The target is an Asp23/Gls24 family envelope stress response protein from Lacticaseibacillus.

Target sequence: MTEHNLHFDDHVLEKIVALTAQEIPGVYRLEGNLITNVADKLRKTPNQTKGVAIDMPDDDHVQVTLDAILHYGQAAQDVFAEVTEAITERVLELTGLTVDKIDMTVKDMLTDAEIAEQENKDRDQTDAKADPKAEKTAPAMA

Starting nanobody binder, numbered sequentially along the chain: QVQLQESGGGLVQAGGSLRLSCAASGSISSRSIMGWYRQAPGKQREFVAISVGSASNVAGSVKGRFTISRDNAKNTVYLQMNSLEPEDTAVYYCNVRVGGLEYWGQGTQVTVSA

Predicted starting complex, target first:
């Protein structure tokens, strides 16, 4: 019998989970994935895995912890159900691993006005002269 | 996924006006964040304007001259540019965020002559 083994670093699982959660429209962003003048100047791309923690209790199971900021207005339980379904399906599809626990903490729920103000503060280089390296190029996605 | 098509760029005299449009196709909602950026030759791409639901904001450098608006039924965001100056010359890019994922258009050239 020829032995074949496939293993995944936590980083791979973190990336799959983070990208999948961020597809859900009710999710504004994962905590730590906000564009800031400080956090992004050390990377060519935003840190796509912030707000995600992975634990693997054994070789076949994955446990996920998420810190998320949501749009105000949609019930958080409905957003959580969408996130849970998408992550469970995508992890199984791409890795064959079973997600058996997902913990999501809603760190904030922001109104449209709050998001518009936050995005203006984060992105307007006119007011960001104290730390001009926060955003070098757009698009920053890989 | 999301595809973006900008239009409405062109050549205009200083003091003139242009209206840019960006139509989004694919899975977007009224909560999707839509915006405009621009990049002049030899410069970094810079933020111009953002629309989130019924709220909006613009960069300080264009405040009072540029207005962003949105037609959610058409998944289209507009940038009304008034009192244009030669310094506004750039490629203008549409940006859409769905959840936390960003999508970019191909850009439309705006040239403001003295």

All structures here were modelled, and every effect on binding was computed rather than measured.

## Mutant 1: I50V and L101A

With I50V and L101A, the binder outperformed the starting design in silico. In CDR2, Ile50 had rested against the target's Glu119, and the shorter Val50 met both Ala116 and Glu119. In CDR3, Ala101 gave up the leucine's contacts with target Gln22 and Glu23. The binder's Ile33 also reached Glu119, and its Asn57 reached Ala116, suggesting a closer fit against the target helix. Both replacements were carried forward in the parent sequence, the best design so far.

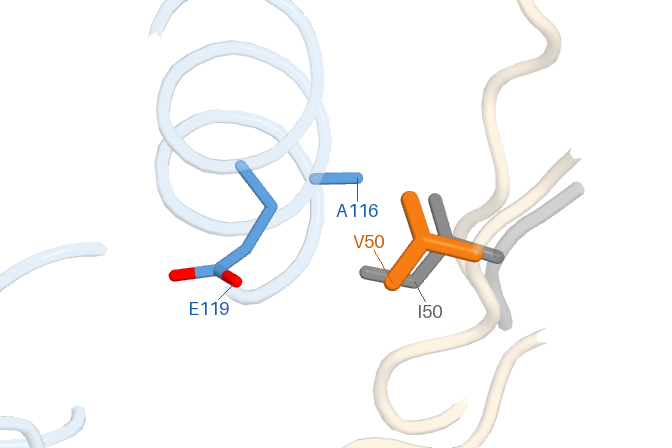
I50V beside target Ala116 and Glu119, with the old side chain gray, the new one orange and target residues blue. In every panel, a dashed line is a polar contact in that particular model; the description keeps to bonds found in a majority of the models.

## Mutant 2: R31N and A55V

R31N with A55V was predicted to impair binding. In CDR1, Arg31 had lain against target His71 and hydrogen-bonded to the backbone of Tyr72, whereas the shorter Asn31 only grazed that area. In CDR2, Val55 kept the alanine's contact with target Asp112 but lost Ala113, and the binder shifted. Lost reach at 31 or added bulk at 55 could have been responsible.

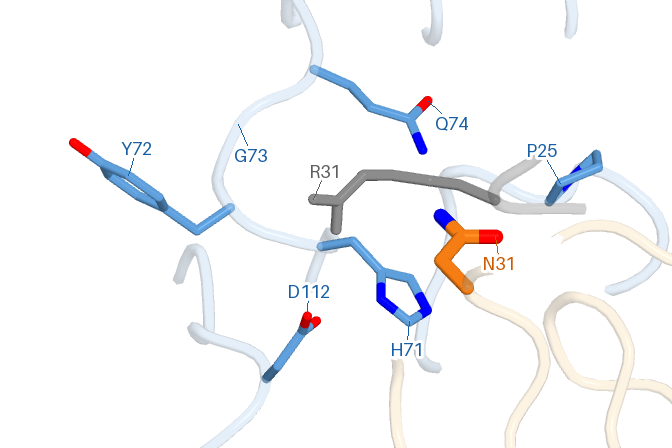
R31N near target Pro25, His71, Tyr72 and Gln74.

## Mutant 3: N57Q and E102L

The pair N57Q and E102L brought a large predicted loss. The binder's Gln57 preserved the asparagine's contact with target Ala116 and its hydrogen bond to Glu117, but no longer met Asn120. Uncharged Leu102 in CDR3 could not form the salt bridge that Glu102 had made with target Arg123. The binder moved, and its framework Phe47 also lost Arg123, so the damage may have extended beyond the replaced residues.

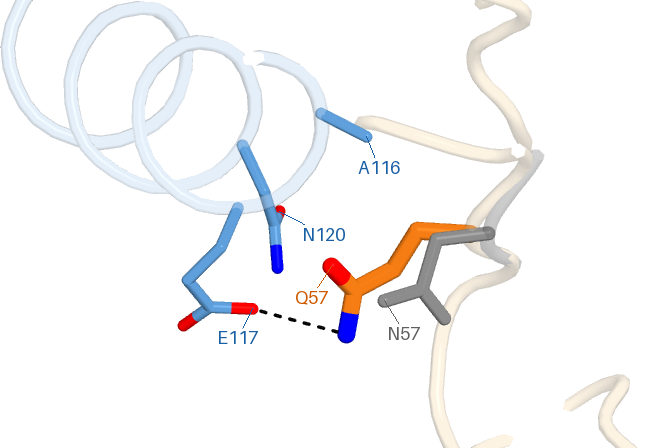
N57Q with target Ala116, Glu117 and Asn120, the old binder overlaid on the new pose.

## Mutant 4: G53P and V58R

Combining G53P and V58R in CDR2 gave a mutant that scored below the parent sequence. Position 53 still only brushed target Asp112, and Arg58 retained the valine's backbone hydrogen bond to target Asn120. However, the binder shifted, and its Val50 and Val52 both lost target Ala116. Proline restricts the backbone far more than glycine does and may have reshaped the loop, though the arginine could also have contributed.

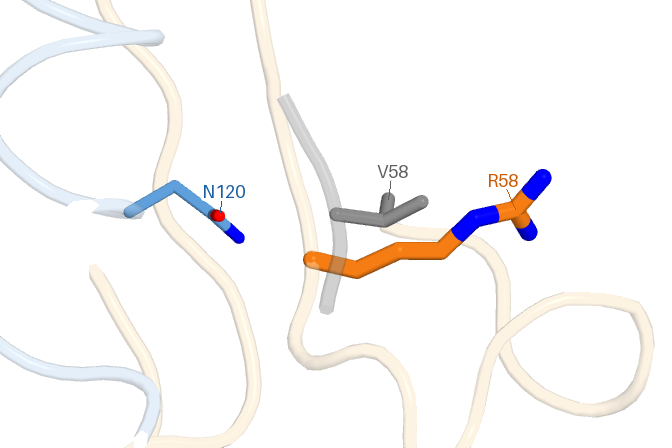
V58R next to target Asn120.

## Mutant 5: I33L and A59V

The mutant carrying I33L and A59V underperformed in silico. Leu33 in CDR1 met the same target residues as isoleucine had: Tyr28, Ile115 and Glu119. Ala59 in CDR2 had lightly touched target Asn120 and Asp124, while Val59 grazed only Asn120. The pose changed and the backbone bond from binder Val58 to Asn120 disappeared, but these contacts did not reveal which replacement mattered.

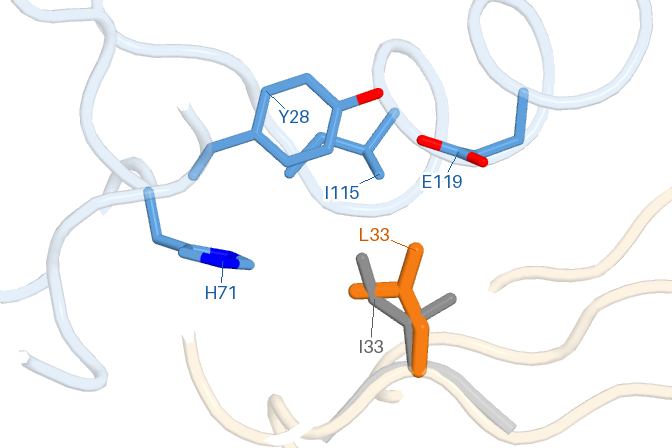
I33L among target Tyr28, Ile115 and Glu119, the old binder overlaid on the new pose.

## Mutant 6: V50I and N57I

A predicted loss followed from V50I and N57I. The restored Ile50 touched target Ala116 and Glu119, as valine had. Ile57 lay against target Ala116, Glu117 and Asn120, but its hydrocarbon side chain could not reproduce the asparagine's hydrogen bond to Glu117. The binder shifted, with its Phe47 and Val58 losing their hold on Asn120. This polar part of the helix may suit an amide better, although the larger residue at 50 was another possible cause.

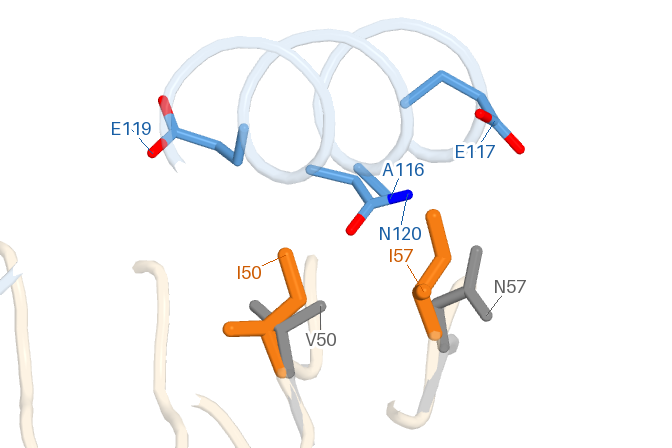
N57I and V50I against target Ala116, Glu117, Glu119 and Asn120, the old binder overlaid on the new pose.

## Mutant 7: G53K and N57D

Together, G53K and N57D scored below the parent sequence. Despite its positive charge, the binder's Lys53 made only glancing contact with target Asp112, like the glycine before it. Asp57 hydrogen-bonded to target Asn120 instead of Glu117, and the pose changed. A negative charge near Glu117 may have been unfavorable, and a new bond from binder Ser54 to Asp112 did not rescue the pair.

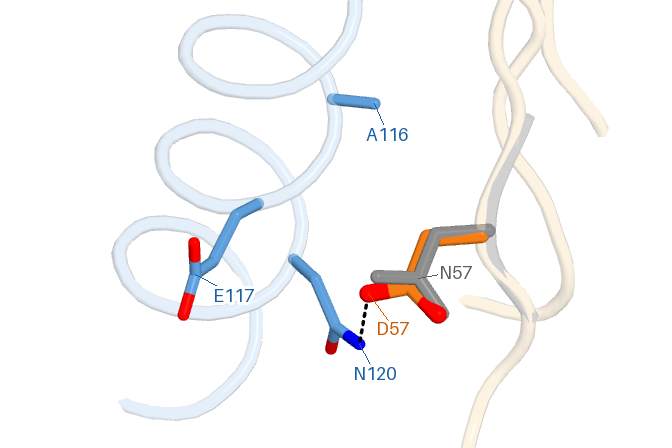
N57D with target Ala116, Glu117 and Asn120, the old binder overlaid on the new pose.

## Mutant 8: S29V and A55I

S29V and A55I were predicted to impair binding severely. In CDR1, Val29 lost the serine's faint contact with target Pro25. Ile55 still met target Asp112 and Ala113, but the binder moved, its Asn57 losing Ala116 and Asn120 and its Val58 losing the bond to Asn120. As with valine in mutant 2, a branched residue at 55 may have levered CDR2 away from the helix, though neither was tested alone.

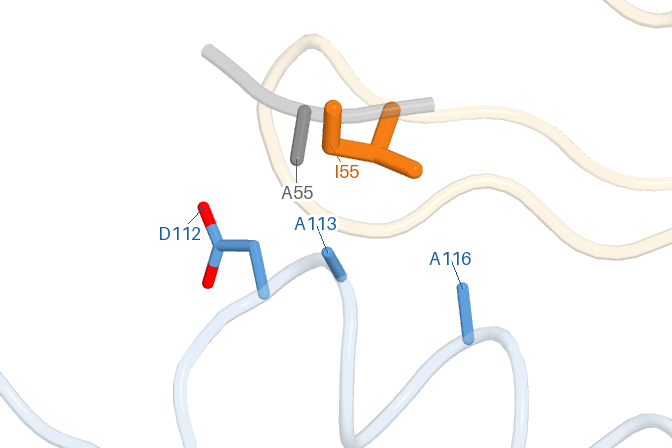
A55I beside target Asp112, Ala113 and Ala116.

## Mutant 9: S54N

S54N left predicted binding essentially unchanged. Serine and asparagine at this CDR2 position both only skimmed target Asp112, so one small polar residue apparently served as well as another. The parent sequence kept Ser54.

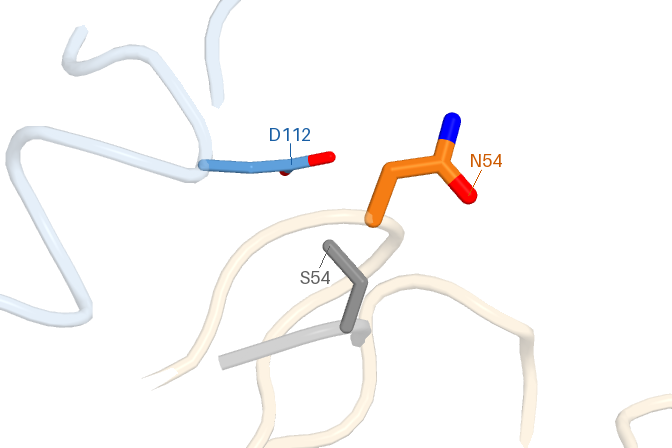
S54N near target Asp112.

## Mutant 10: S29N and G53I

With S29N and G53I, the binder underperformed the parent sequence in silico. Asn29 lost the serine's light touch on target Pro25, while Ile53 pressed against target Asp112, which glycine had hardly reached. The binder shifted and gained contacts through its Arg31 and Ser54, so added contacts did not guarantee a better result. Proline, lysine and isoleucine at 53 had each appeared in a losing pair, hinting that the loop benefits from glycine's flexibility.

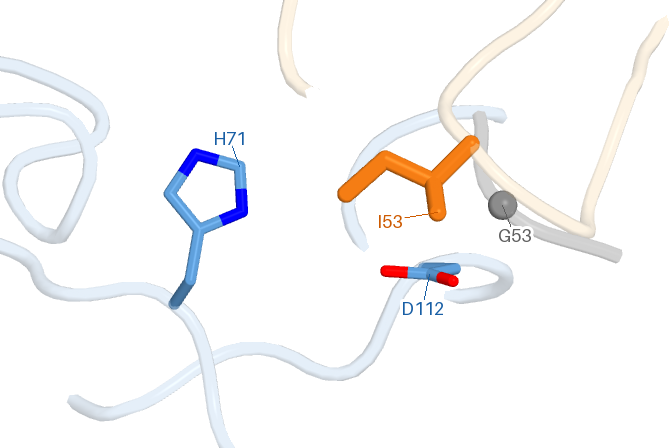
G53I near target His71 and Asp112.

## Mutant 11: V52F

On its own, V52F produced a predicted loss. Val52 in CDR2 had nestled against target Asp112, Ile115 and Ala116. The phenylalanine kept Asp112 and Ile115 and reached His71, but lost Ala116, as did the binder's Asn57 in the altered pose. The ring was probably too large for a site that a compact hydrophobic side chain already filled.

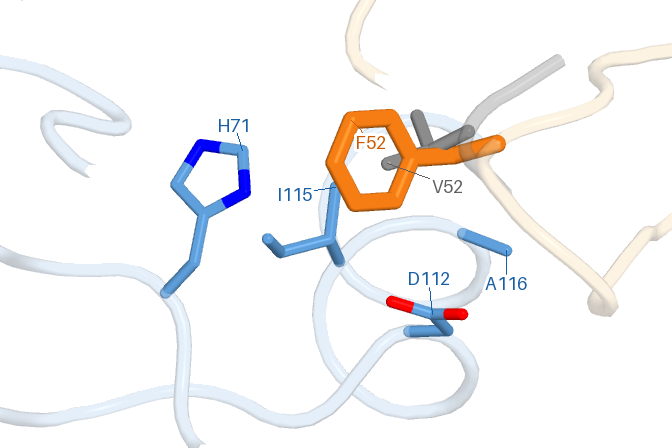
V52F among target His71, Asp112, Ile115 and Ala116.

## Mutant 12: S54R

The single replacement S54R scored far below the parent sequence. The binder's Ser54 had sat at the edge of target Asp112, where a positive charge might look attractive, yet the arginine mutant could not be placed reliably on the target. Since asparagine was tolerated, arginine's length or charge was the likely problem, but no dependable contacts were available to explain it.

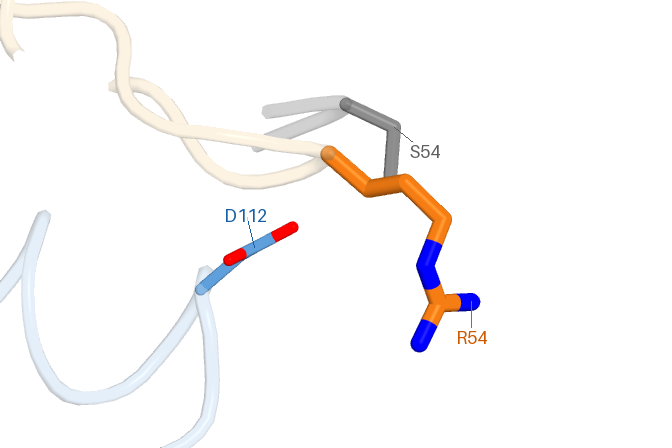
S54R near target Asp112, the mutant overlaid on the earlier design's pose.

## Mutant 13: A59R

A59R was predicted to impair binding. The binder's Arg59 only grazed target Asn120 and lost the alanine's slight contact with Asp124. The pose shifted, and the backbone bond from binder Val58 to Asn120 was lost, just as in the mutant containing Val59. Both results suggested limited room at this position.

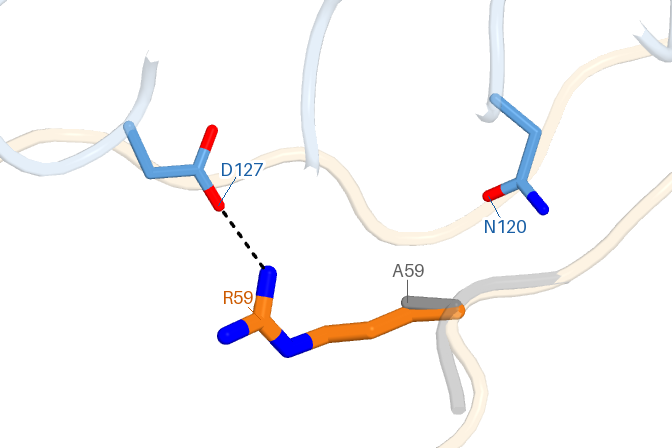
A59R near target Asn120 and Asp127, the old binder overlaid on the new pose.

## Mutant 14: V58T

V58T scored about level with the parent sequence, which kept its valine. Threonine has nearly the same shape, but the binder's Thr58 only brushed target Asn120, without the backbone hydrogen bond. That bond therefore seemed dispensable, and its loss in earlier mutants may have been a symptom of a displaced binder more than a cause of poorer results.

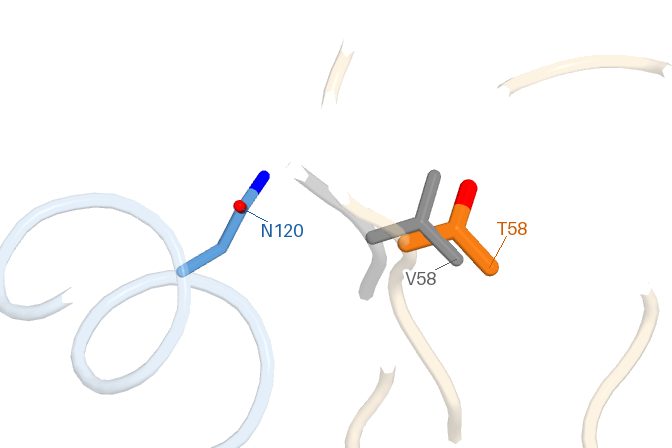
V58T next to target Asn120.

## Mutant 15: V50P and R97I

A large predicted loss came with V50P and R97I. The binder's Val50 had contacted target Ala116 and Glu119, and Arg97 in CDR3 had formed a salt bridge with Glu119 despite lying near the positive target residues Arg29 and Arg123. The mutant yielded no trustworthy binding arrangement. Isoleucine cannot make that salt bridge, and proline may have distorted the binder's backbone, so either could have been responsible.

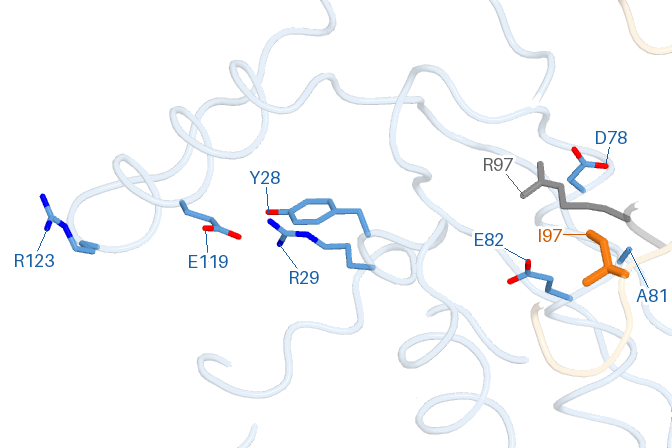
R97I with target Tyr28, Arg29, Glu119 and Arg123.

## Mutant 16: R31L and G99F

R31L with G99F was predicted to improve binding. The binder's Leu31 gave up the arginine's hydrogen bond to the target Tyr72 backbone but lay against Pro25, His71 and Gln74. In CDR3, Gly99 had only skimmed target Gln22, Ile24, Val27 and Tyr28, whereas Phe99 settled against Glu23 and Pro25. The new hydrophobic side chains plausibly helped by covering the nonpolar ring of Pro25, though their separate contributions were unknown. Both entered the parent sequence.

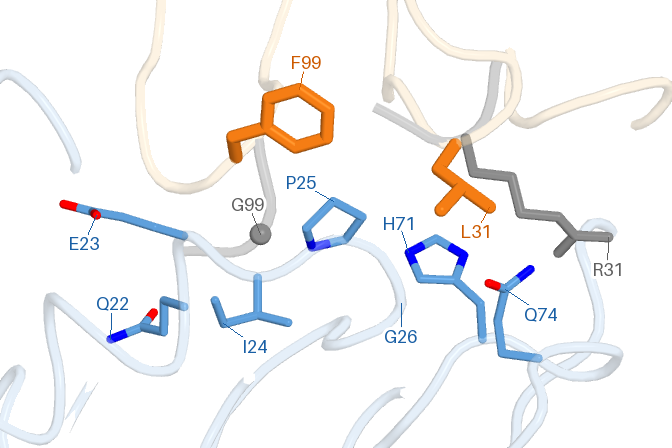
R31L and G99F around target Glu23, Pro25, His71 and Gln74.

## Mutant 17: V98Q

Adding V98Q gave a predicted gain over the updated parent sequence, and it was kept. Neither valine nor glutamine at this CDR3 position touched the target consistently, so contacts did not explain the result. An indirect effect on the loop was possible.

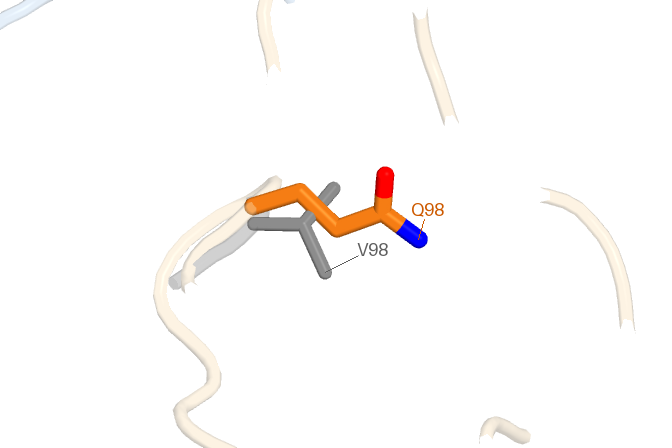
V98Q, with no target residue close enough to be drawn.

## The final design and what the predictions favor

Mutant 17 was the best design overall. Carrying R31L, I50V, V98Q, G99F and L101A, it scored far above the starting binder, and its interface was modelled with confidence.

Final sequence: QVQLQESGGGLVQAGGSLRLSCAASGSISSLSIMGWYRQAPGKQREFVAVSVGSASNVAGSVKGRFTISRDNAKNTVYLQMNSLEPEDTAVYYCNVRQFGAEYWGQGTQVTVSA

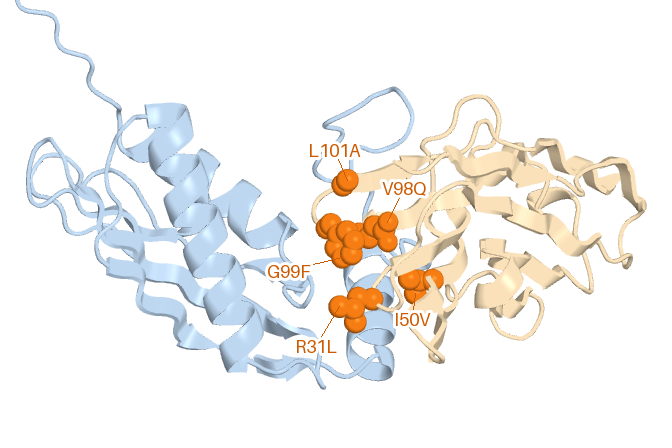
The final complex, with the target pale blue, the binder pale orange and side chains that differ from the start as orange spheres.

Along the target's helical surface from Asp112 to Arg123, the predictions favored compact binder residues, with Val50 and Val52 against Ala116 and Ala55 against Asp112 and Ala113. They also favored the short neutral amide of binder Asn57, which ended up hydrogen-bonded to target Asn120. Target Glu119 was met by the binder's hydrophobic Ile33 and positive Arg97, and target Arg123 by the aromatic framework residues Tyr37 and Phe47. Backbone hydrogen bonds joined binder Gly60 to target Asp124 and Thr126, Ser61 to Thr126, and Gly100 to Gln22.

Around target Pro25, larger hydrophobic side chains were favored, in the form of binder Leu31 and Phe99 together. Glutamine was preferred to valine at binder position 98, outside the contact surface.

The clearest things to avoid in the binder were phenylalanine at 52 and arginine at 54 or 59. Paired replacements argued less directly against changing Gly53, enlarging Ala55, or removing the charges at 97 and 102. Overall, the predictions favored a compact CDR2 against the helix, with added hydrophobic bulk reserved for the patch around target Pro25.